User: A proline in an arginine-rich loop stands out at the site this nanobody is modelled against. The target is a pyridoxamine 5'-phosphate oxidase N-terminal domain-containing protein from Actinomycetes.

Target: MTGTDRARELLGRAPYVLLTTFRRDRTPVGTPVWVAPLGDGRIVLVTGATTGKVKRLRRDPQVLVAPCSARGRPHGRPVDARAVVLDEQDLPRVERALAAKYGWRFRAYGAVERLLERWGRPGHRVAVAVDVTG

Starting nanobody: QVQLVESGGALVQPGGSLRLSCAASGRSISGSPMRWYRQAPGKEREWVAYIRGAGSTPIYEDSVKGRFTISRDDARNTVYLQMNSLKPEDTAVYYCAAFVYDGGRFTDYWGQGTQVTVSS

In silico complex, binder last:
């Protein structure tokens, strides 16, 4: 097992991962996220399509990841990774991976989010794949 | 804690070259994203160059691409900015910034700056 493979496993098991994306001026912005292993060595997450993190990673897919607490306190040095927004057709597979890891918590979150959408906040969710590069 | 000290700023003629240094102390900057910024009088601070940890490709602001080169020497705990083909619009105070894992959190440290003046 390589060091990169061990980092991928650690991140896939972590309850939260701090995803650091960068503004155009290279200011780092850390966001704690839920992630799940996809089975191909990547980890995946679901997030709102119009969030700042999605805008930033579309501009620069080079990101940093680290396991973290729910509040975003990192548990170690960041690892280099590349993040890409997946096609809409991939979203169900990613949601299943997250549901398998987080169980009822992920399903409850999804239910609440759908209720909020009915109140005029249409939320397009996107799946993001993160590939550890270093 | 990390302290960053920039040096190498000087008065130089247009077309000249300078090499700025950013020496870090307190903790290793190995693996830490390093950036250079600049601030001209009466203008907002702007990003210039960025280098992540080992194995990453440096990234530059468009107006300095091909003229400036960021590099790092983790053994000396130092980051450099080689500035070639300098123009009057490059006149600014140049700042180094480090995004460091320190004490269980990521902290963004800044230096005090070094003045670069490009003038006839």
């Amino acid at each position: 097992m390589t060091g990169t493979d061990r980092a991928r496993e650690l991140l896939g098991r972590a309850p939260y991962v701090l995803l650091t994306t960068f503004r155009r001026d290279r200011t780092p912005v850390g966001t704690p996220v839920w992630v799940a292993p996809l089975g191909d060595g990547r980890i995946v997450l679901v997030t709102g399509a119009t969030t700042g993190k999605v805008k930033r990673l579309r501009r620069d897919p080079q990101v940093l990841v680290a396991p973290c607490s729910a509040r975003g306190r990192p548990h170690g040095r960041p690892v280099d990774a590349r993040a890409v927004v997946l096609d809409e057709q991939d979203l169900p597979r990613v949601e299943r991976a997250l549901a398998a890891k987080y169980g009822w918590r992920f399903r409850a979150y999804g239910a609440v989010e759908r209720l909020l959408e009915r109140w005029g906040r249409p939320g397009h969710r996107v799946a993001v794949a993160v590939d550890v590069t270093g | 804690q990390v302290q960053l000290v920039e040096s190498g700023g000087a008065l130089v003629q247009p077309g000249g070259s300078l090499r700025l240094s950013c020496a870090a102390s307190g903790r290793s900057i190995s693996g830490s994203p390093m950036r250079w910024y600049r601030q001209a009088p009466g203008k907002e601070r702007e990003w210039v160059a960025y280098i992540r940890g080992a194995g990453s490709t440096p990234i530059y602001e468009d107006s300095v691409k091909g003229r400036f080169t960021i590099s790092r020497d983790d053994a000396r705990n130092t980051v450099y900015l080689q500035m070639n083909s300098l123009k009057p619009e490059d006149t600014a105070v140049y700042y180094c910034a480090a995004f460091v894992y320190d004490g269980g959190r990521f902290t963004d440290y800044w230096g005090q700056g070094t003045q670069v003046t490009v003038s006839s």

How do they meet?

Model: All structures and outcomes here are computed predictions, plausible but untested by experiment. Numbering runs sequentially along each chain, without an antibody scheme.

That proline is the target's Pro74, and the binder's CDR3 packs Tyr101 and Phe106 against it. The binder's Pro33 and Phe99 cover target Leu64 on a strand, while its Arg35, Tyr37, Trp47 and Tyr50 gather around target Asp25 and Arg26.

User: The binder's Ala54, in CDR2, has no steady target contact. Should A54S be avoided?

Model: No, it boosts predicted binding, and this candidate becomes the parent sequence. Ser54 only grazes target Asp80, while binder Arg52 loses its salt bridge to Asp80 and binder Tyr101 its hydrogen bond to the target's Gly76 backbone. A hydroxyl may suit the acidic neighbour, but the contacts don't readily explain the gain.

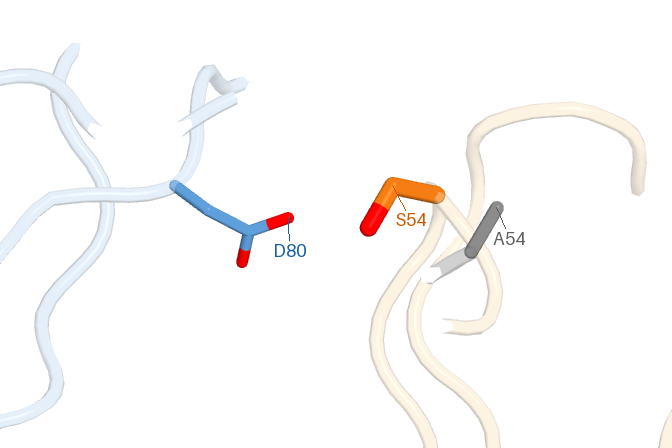
A54S beside target Asp80, with the old side chain gray, the new one orange and target residues blue. In every panel, a dashed line is a polar contact in that particular model; the text counts only contacts that most of the models share.

User: Binder Arg52 now hydrogen-bonds to target Gln62 and lies against it and Asp80, while binder Phe106 rests on Leu18, Pro74 and Pro78. What happens to binding with R52P and F106Y?

Model: It probably improves greatly, and both replacements join A54S in the parent sequence. Tyr106 keeps the ring's packing and adds a hydrogen bond to the target's Gly76 backbone. Pro52 makes little contact, but binder Ser54 gains a backbone hydrogen bond to Asp80, and Tyr101 regains its bond to Gly76. Proline may steady CDR2 while the hydroxyl anchors CDR3, though their contributions can't be separated.

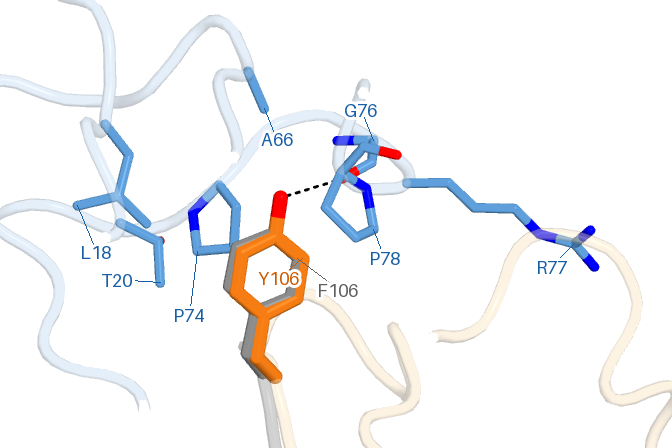
F106Y among target Leu18, Pro74, Gly76 and Pro78.

User: In CDR2, Tyr50 lies against target Phe22 and Arg26. Would the nanobody bind better or worse after Y50Q?

Model: Worse, the model suggests. Gln50 hydrogen-bonds to Arg26 but gives up the packing on both residues. A flexible amide seems a poor exchange for a broad ring here.

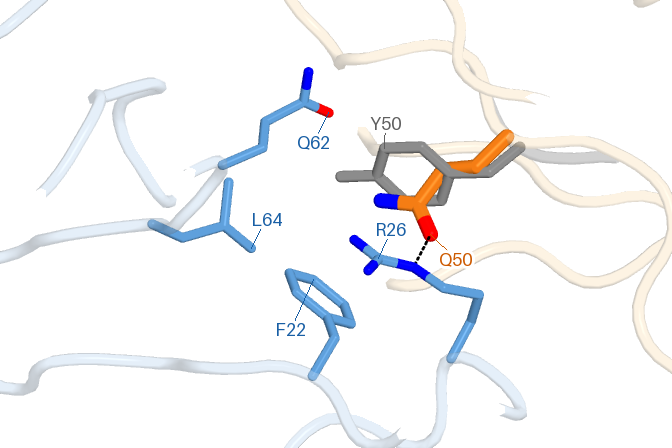
Y50Q with target Phe22, Arg26, Gln62 and Leu64.

User: The binder's Tyr106 touches target Leu18, Pro74 and Pro78 and bonds to Gly76. Describe the change in predicted affinity resulting from Y106Q.

Model: Predicted affinity falls sharply, and the model cannot place this candidate reliably. Glutamine can still form hydrogen bonds, so the likelier problem is losing the ring that covers this nonpolar patch.

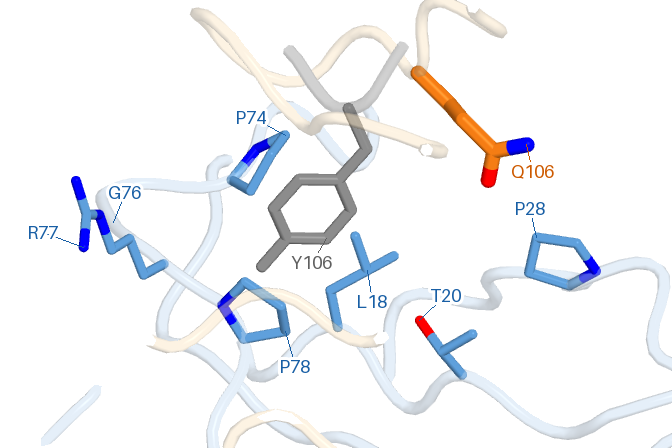
Y106Q overlaid on the parent's pose, near target Leu18, Pro74, Gly76 and Pro78.

User: Phe99 in CDR3 sits on target Pro28 and Leu64. Is the F99K candidate worse at binding than the parent sequence?

Model: Yes, it is predicted to be far worse, with no dependable binding geometry. Burying lysine's charge against two nonpolar side chains would probably be costly.

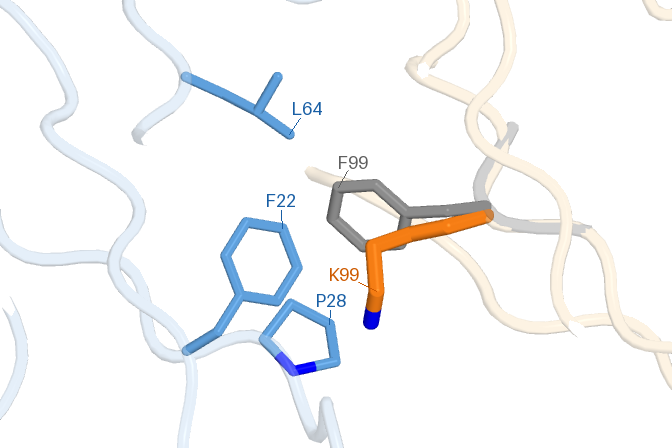
F99K overlaid on the parent's pose, near target Phe22, Pro28 and Leu64.

User: Back to binder Tyr50 and its contact with target Phe22 and Arg26. Does the Y50R candidate hold on more tightly?

Model: Seemingly not; its modelled grip loosens greatly. Arg50 instead forms a salt bridge with target Asp80 and a hydrogen bond with Gln62. Meanwhile, the binder's Ser30, Arg35 and Tyr37 lose their hydrogen bonds to Arg77, Arg26 and Asp25, respectively. The new charge pair may come at the price of shifting the wider interface.

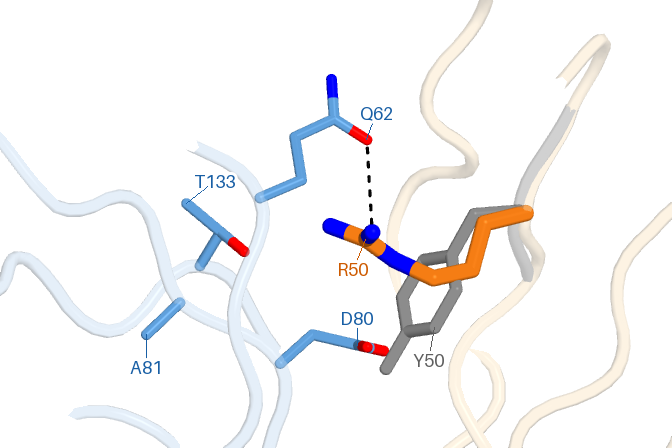
Y50R, with the parent laid onto the candidate's pose, near target Gln62, Asp80, Ala81 and Thr133.

User: Arg105 in CDR3 only brushes target Pro74. Should R105H be avoided?

Model: Not necessarily; it's predicted to be about neutral, and the parent sequence stays unchanged. His105 is equally peripheral, which may explain the tolerance. Binder Tyr101 picks up contact with target His75, without evident benefit.

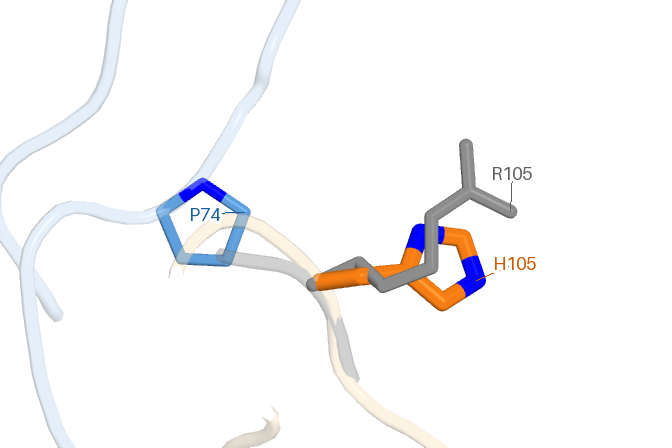
R105H beside target Pro74.

User: What happens to binding when R105L, at that lightly touching position, accompanies Y106I, which replaces the ring on target Leu18, Pro74 and Pro78?

Model: Predicted binding deteriorates severely, and no convincing complex emerges. Neither replacement is isolated, but the glutamine result casts suspicion on position 106. Isoleucine is nonpolar, yet lacks tyrosine's flat face, reach and hydroxyl.

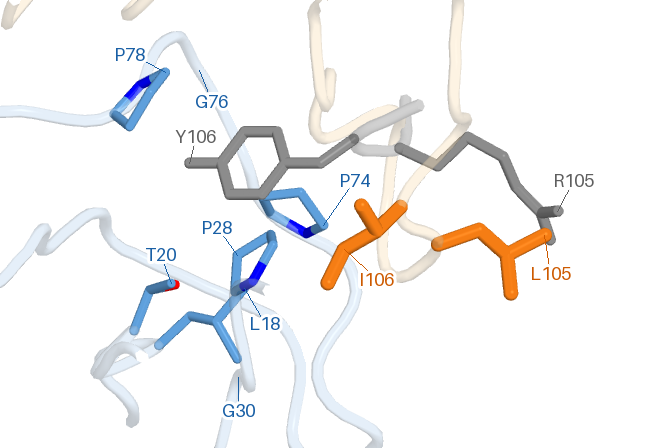
Y106I and R105L overlaid on the parent's pose, near target Leu18, Pro74, Gly76 and Pro78.

User: Ser30 in CDR1 bonds through its backbone to target Arg77, and binder Phe99 covers Pro28 and Leu64. Would binding be better or worse after S30N with F99R?

Model: Much worse, according to the prediction, which leaves the binder's placement uncertain. Arginine at 99 plausibly shares lysine's difficulty on a nonpolar surface, although Asn30 may also contribute.

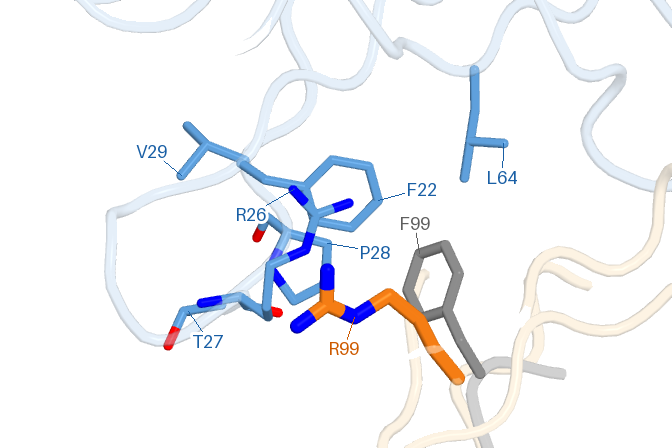
F99R overlaid on the parent's pose, near target Phe22, Arg26, Pro28 and Leu64.

User: Gly31 in CDR1 skims target Arg77 and Pro78, as binder Arg105 does Pro74. Describe the change in predicted affinity from G31A with R105H.

Model: Predicted affinity holds steady, and neither replacement is carried forward. Both new residues remain marginal contacts, and binder Tyr101 again reaches target His75. There appears to be room for a methyl group at 31, but little for it to do.

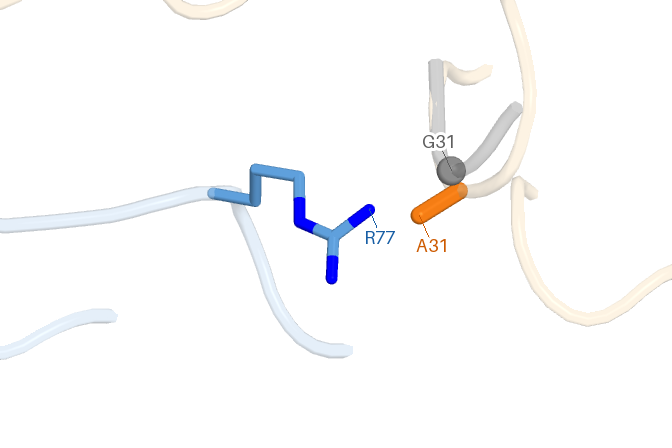
G31A beside target Arg77.

User: Binder Phe99 meets target Pro28 and Leu64. Binder Tyr101 lies along Pro74, Gly76 and Arg77, hydrogen-bonding to the backbone of the first two. Is a candidate with F99L and Y101F worse than the parent sequence?

Model: Yes, its computed binding is worse. Leu99 keeps Pro28 but loses Leu64, and Phe101 keeps its packing without the hydrogen bonds. Binder Arg35 also loses its bond to target Arg26. Either replacement could account for the decline.

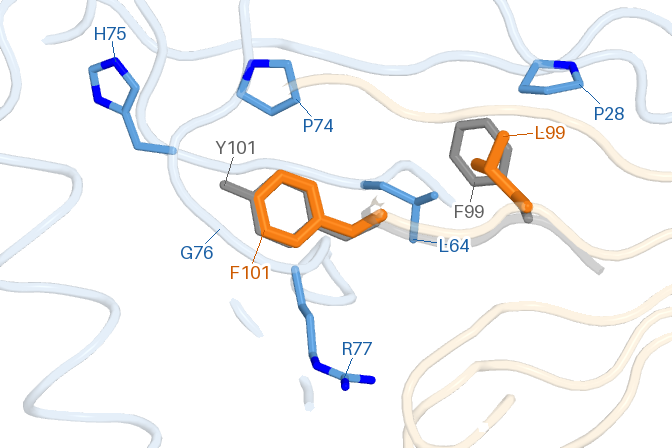
Y101F and F99L with target Pro28, Leu64, Pro74, Gly76 and Arg77.

User: Gly53 in CDR2 hardly reaches target Asp80. Does the G53Y candidate hold the target more tightly?

Model: Seemingly not; its predicted grip is far looser. Yet Tyr53 contacts target Pro78, Val79 and Asp80 and bonds to the Pro78 backbone, while binder Gly103 gains a backbone bond to Arg73. These contacts don't explain the loss. Perhaps the CDR2 turn needs glycine's small size or backbone freedom.

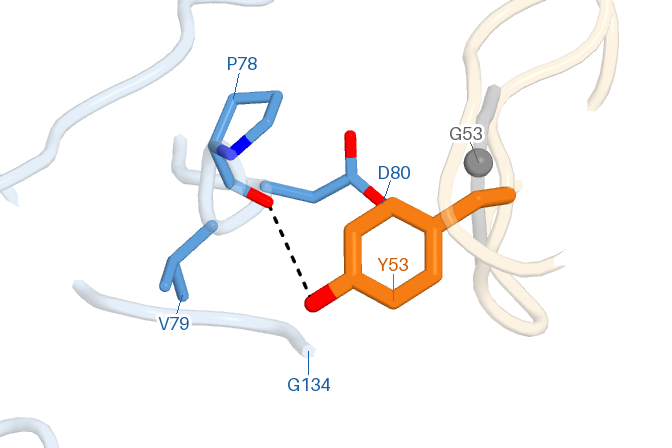
G53Y with target Pro78, Val79, Asp80 and Gly134.

User: Should Y106M be avoided, where the binder's tyrosine spans target Leu18, Pro74 and Pro78 and bonds to Gly76?

Model: Yes, predicted binding drops. Met106 retains only the Pro78 contact. Its long, nonpolar chain may partly stand in for the ring, which would explain why it costs less than glutamine.

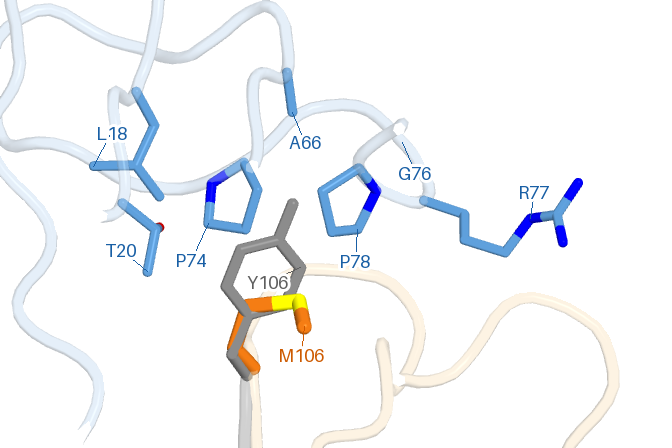
Y106M among target Leu18, Pro74, Gly76 and Pro78.

User: In CDR2, Gly53 and Thr57 make only glancing contact with target Asp80 and Gln62, respectively. What happens to binding when the binder carries G53Y and T57L?

Model: Binding is expected to deteriorate, though less than with G53Y alone. Tyr53 now packs against target Val79 and Asp80 and bonds to the backbones of Asp80 and Gly134, while binder Ser54 loses its hydrogen bonds to Asp80. The bulky ring may disturb the turn. Leu57 still scarcely meets Gln62, so its contacts don't explain the milder loss.

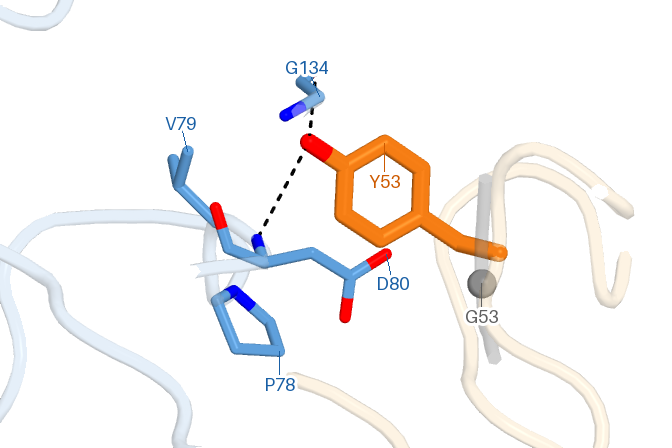
G53Y in this paired candidate, with target Pro78, Val79, Asp80 and Gly134.

User: Arg35 in CDR1 hydrogen-bonds to the target's Arg26 backbone, and Gly104 in CDR3 grazes Arg73 and Pro74. Would binding be better or worse after R35Y with G104E?

Model: Far worse in the model, with no trustworthy arrangement to inspect. Tyrosine may fail to reproduce arginine's bond, or glutamate may strain the CDR3 turn; this pair cannot distinguish the two.

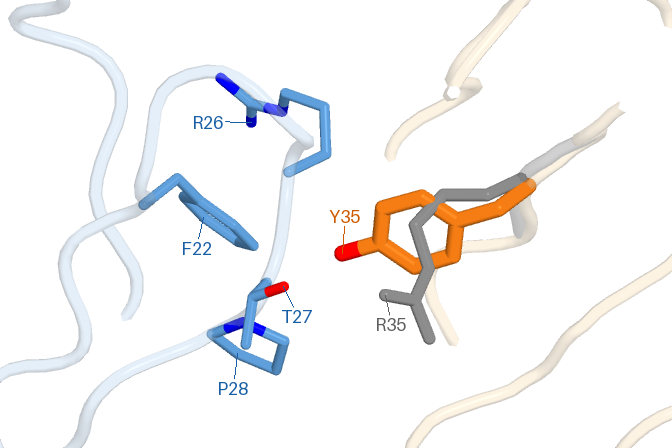
R35Y overlaid on the parent's pose, near target Phe22, Arg26, Thr27 and Pro28.

User: Binder Tyr101 both packs along the target loop and bonds to its backbone at Pro74 and Gly76. Describe the change in predicted affinity from Y101F alone.

Model: Predicted affinity falls. Phe101 lies along target Pro74 through Arg77, and binder Gly103 gains a backbone bond to Arg73, but the tyrosine's hydrogen bonds disappear. Since only the hydroxyl is removed, those bonds probably matter.

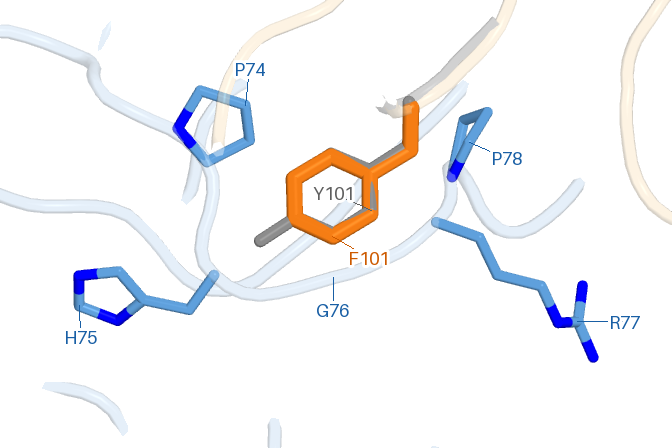
Y101F beside the target loop from Pro74 to Pro78.

User: Both binder tyrosines, 101 and 106, touch target Pro74 and bond to Gly76. Is a candidate with Y101F and Y106T worse at binding than the parent sequence?

Model: Yes, far worse by prediction, and its position on the target is unresolved. The loss exceeds that of Y101F alone, suggesting that threonine is too short to fill the ring's place at 106.

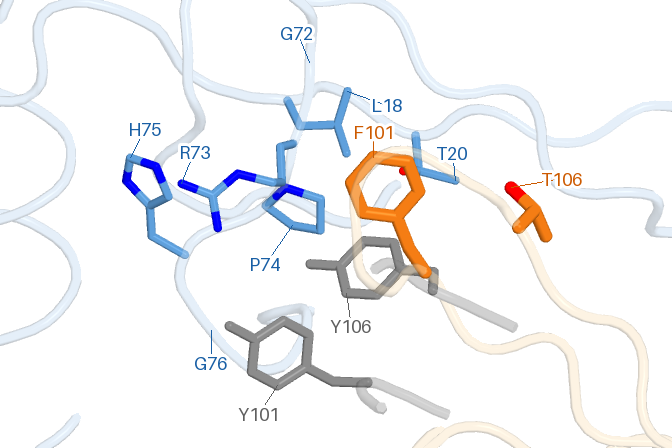
Y101F and Y106T overlaid on the parent's pose, near target Leu18, Thr20, Pro74 and Gly76.

User: Y101L replaces the binder ring lying along target Pro74, Gly76 and Arg77. Does this candidate hold on more tightly?

Model: Seemingly not; its computed grip weakens greatly. Leu101 touches only Gly76 and makes no hydrogen bonds to the loop. Phenylalanine costs less, so the ring and the hydroxyl each appear to contribute.

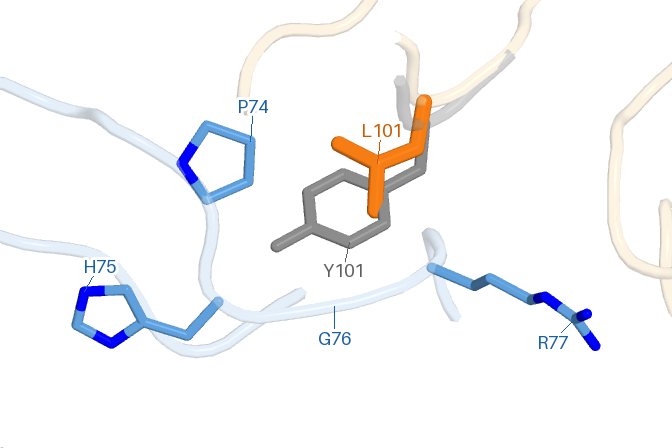
Y101L with target Pro74, His75, Gly76 and Arg77.

User: Which candidate ranks highest overall?

Model: The one carrying A54S, R52P and F106Y. Its predicted binding is far better than the start's, and its interface is modelled with moderate confidence.

Its sequence: QVQLVESGGALVQPGGSLRLSCAASGRSISGSPMRWYRQAPGKEREWVAYIPGSGSTPIYEDSVKGRFTISRDDARNTVYLQMNSLKPEDTAVYYCAAFVYDGGRYTDYWGQGTQVTVSS

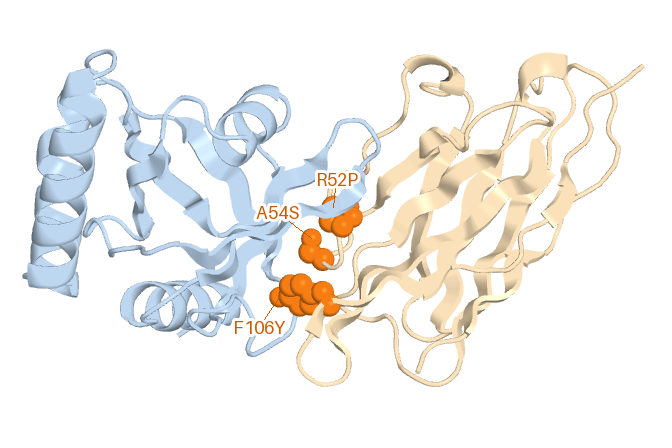
The whole complex, with the target pale blue, the binder pale orange and side chains that differ from the start as orange spheres.

User: What does this target want from a binder?

Model: The predictions favor tyrosines at binder positions 101 and 106, whose rings pack around target Pro74 while their hydroxyls can bond to the loop's backbone. They also favor aromatic side chains at 99 and 50, with phenylalanine over target Pro28 and Leu64 and tyrosine against Phe22 and Arg26.

Near target Asp80, the preferred CDR2 is compact: Pro52, Gly53 and Ser54, though proline is never assessed alone. The binder's Arg35 and Tyr37 supply hydrogen bonds to the target backbone that seem worth preserving, while positions 31 and 105 tolerate alanine and histidine.

The predictions argue against positive charge at 50 or 99, a bulky ring at 53, and non-aromatic residues at 101 or 106. Even a new salt bridge or extra packing can accompany weaker predicted binding, so each replacement is best judged by the whole interface.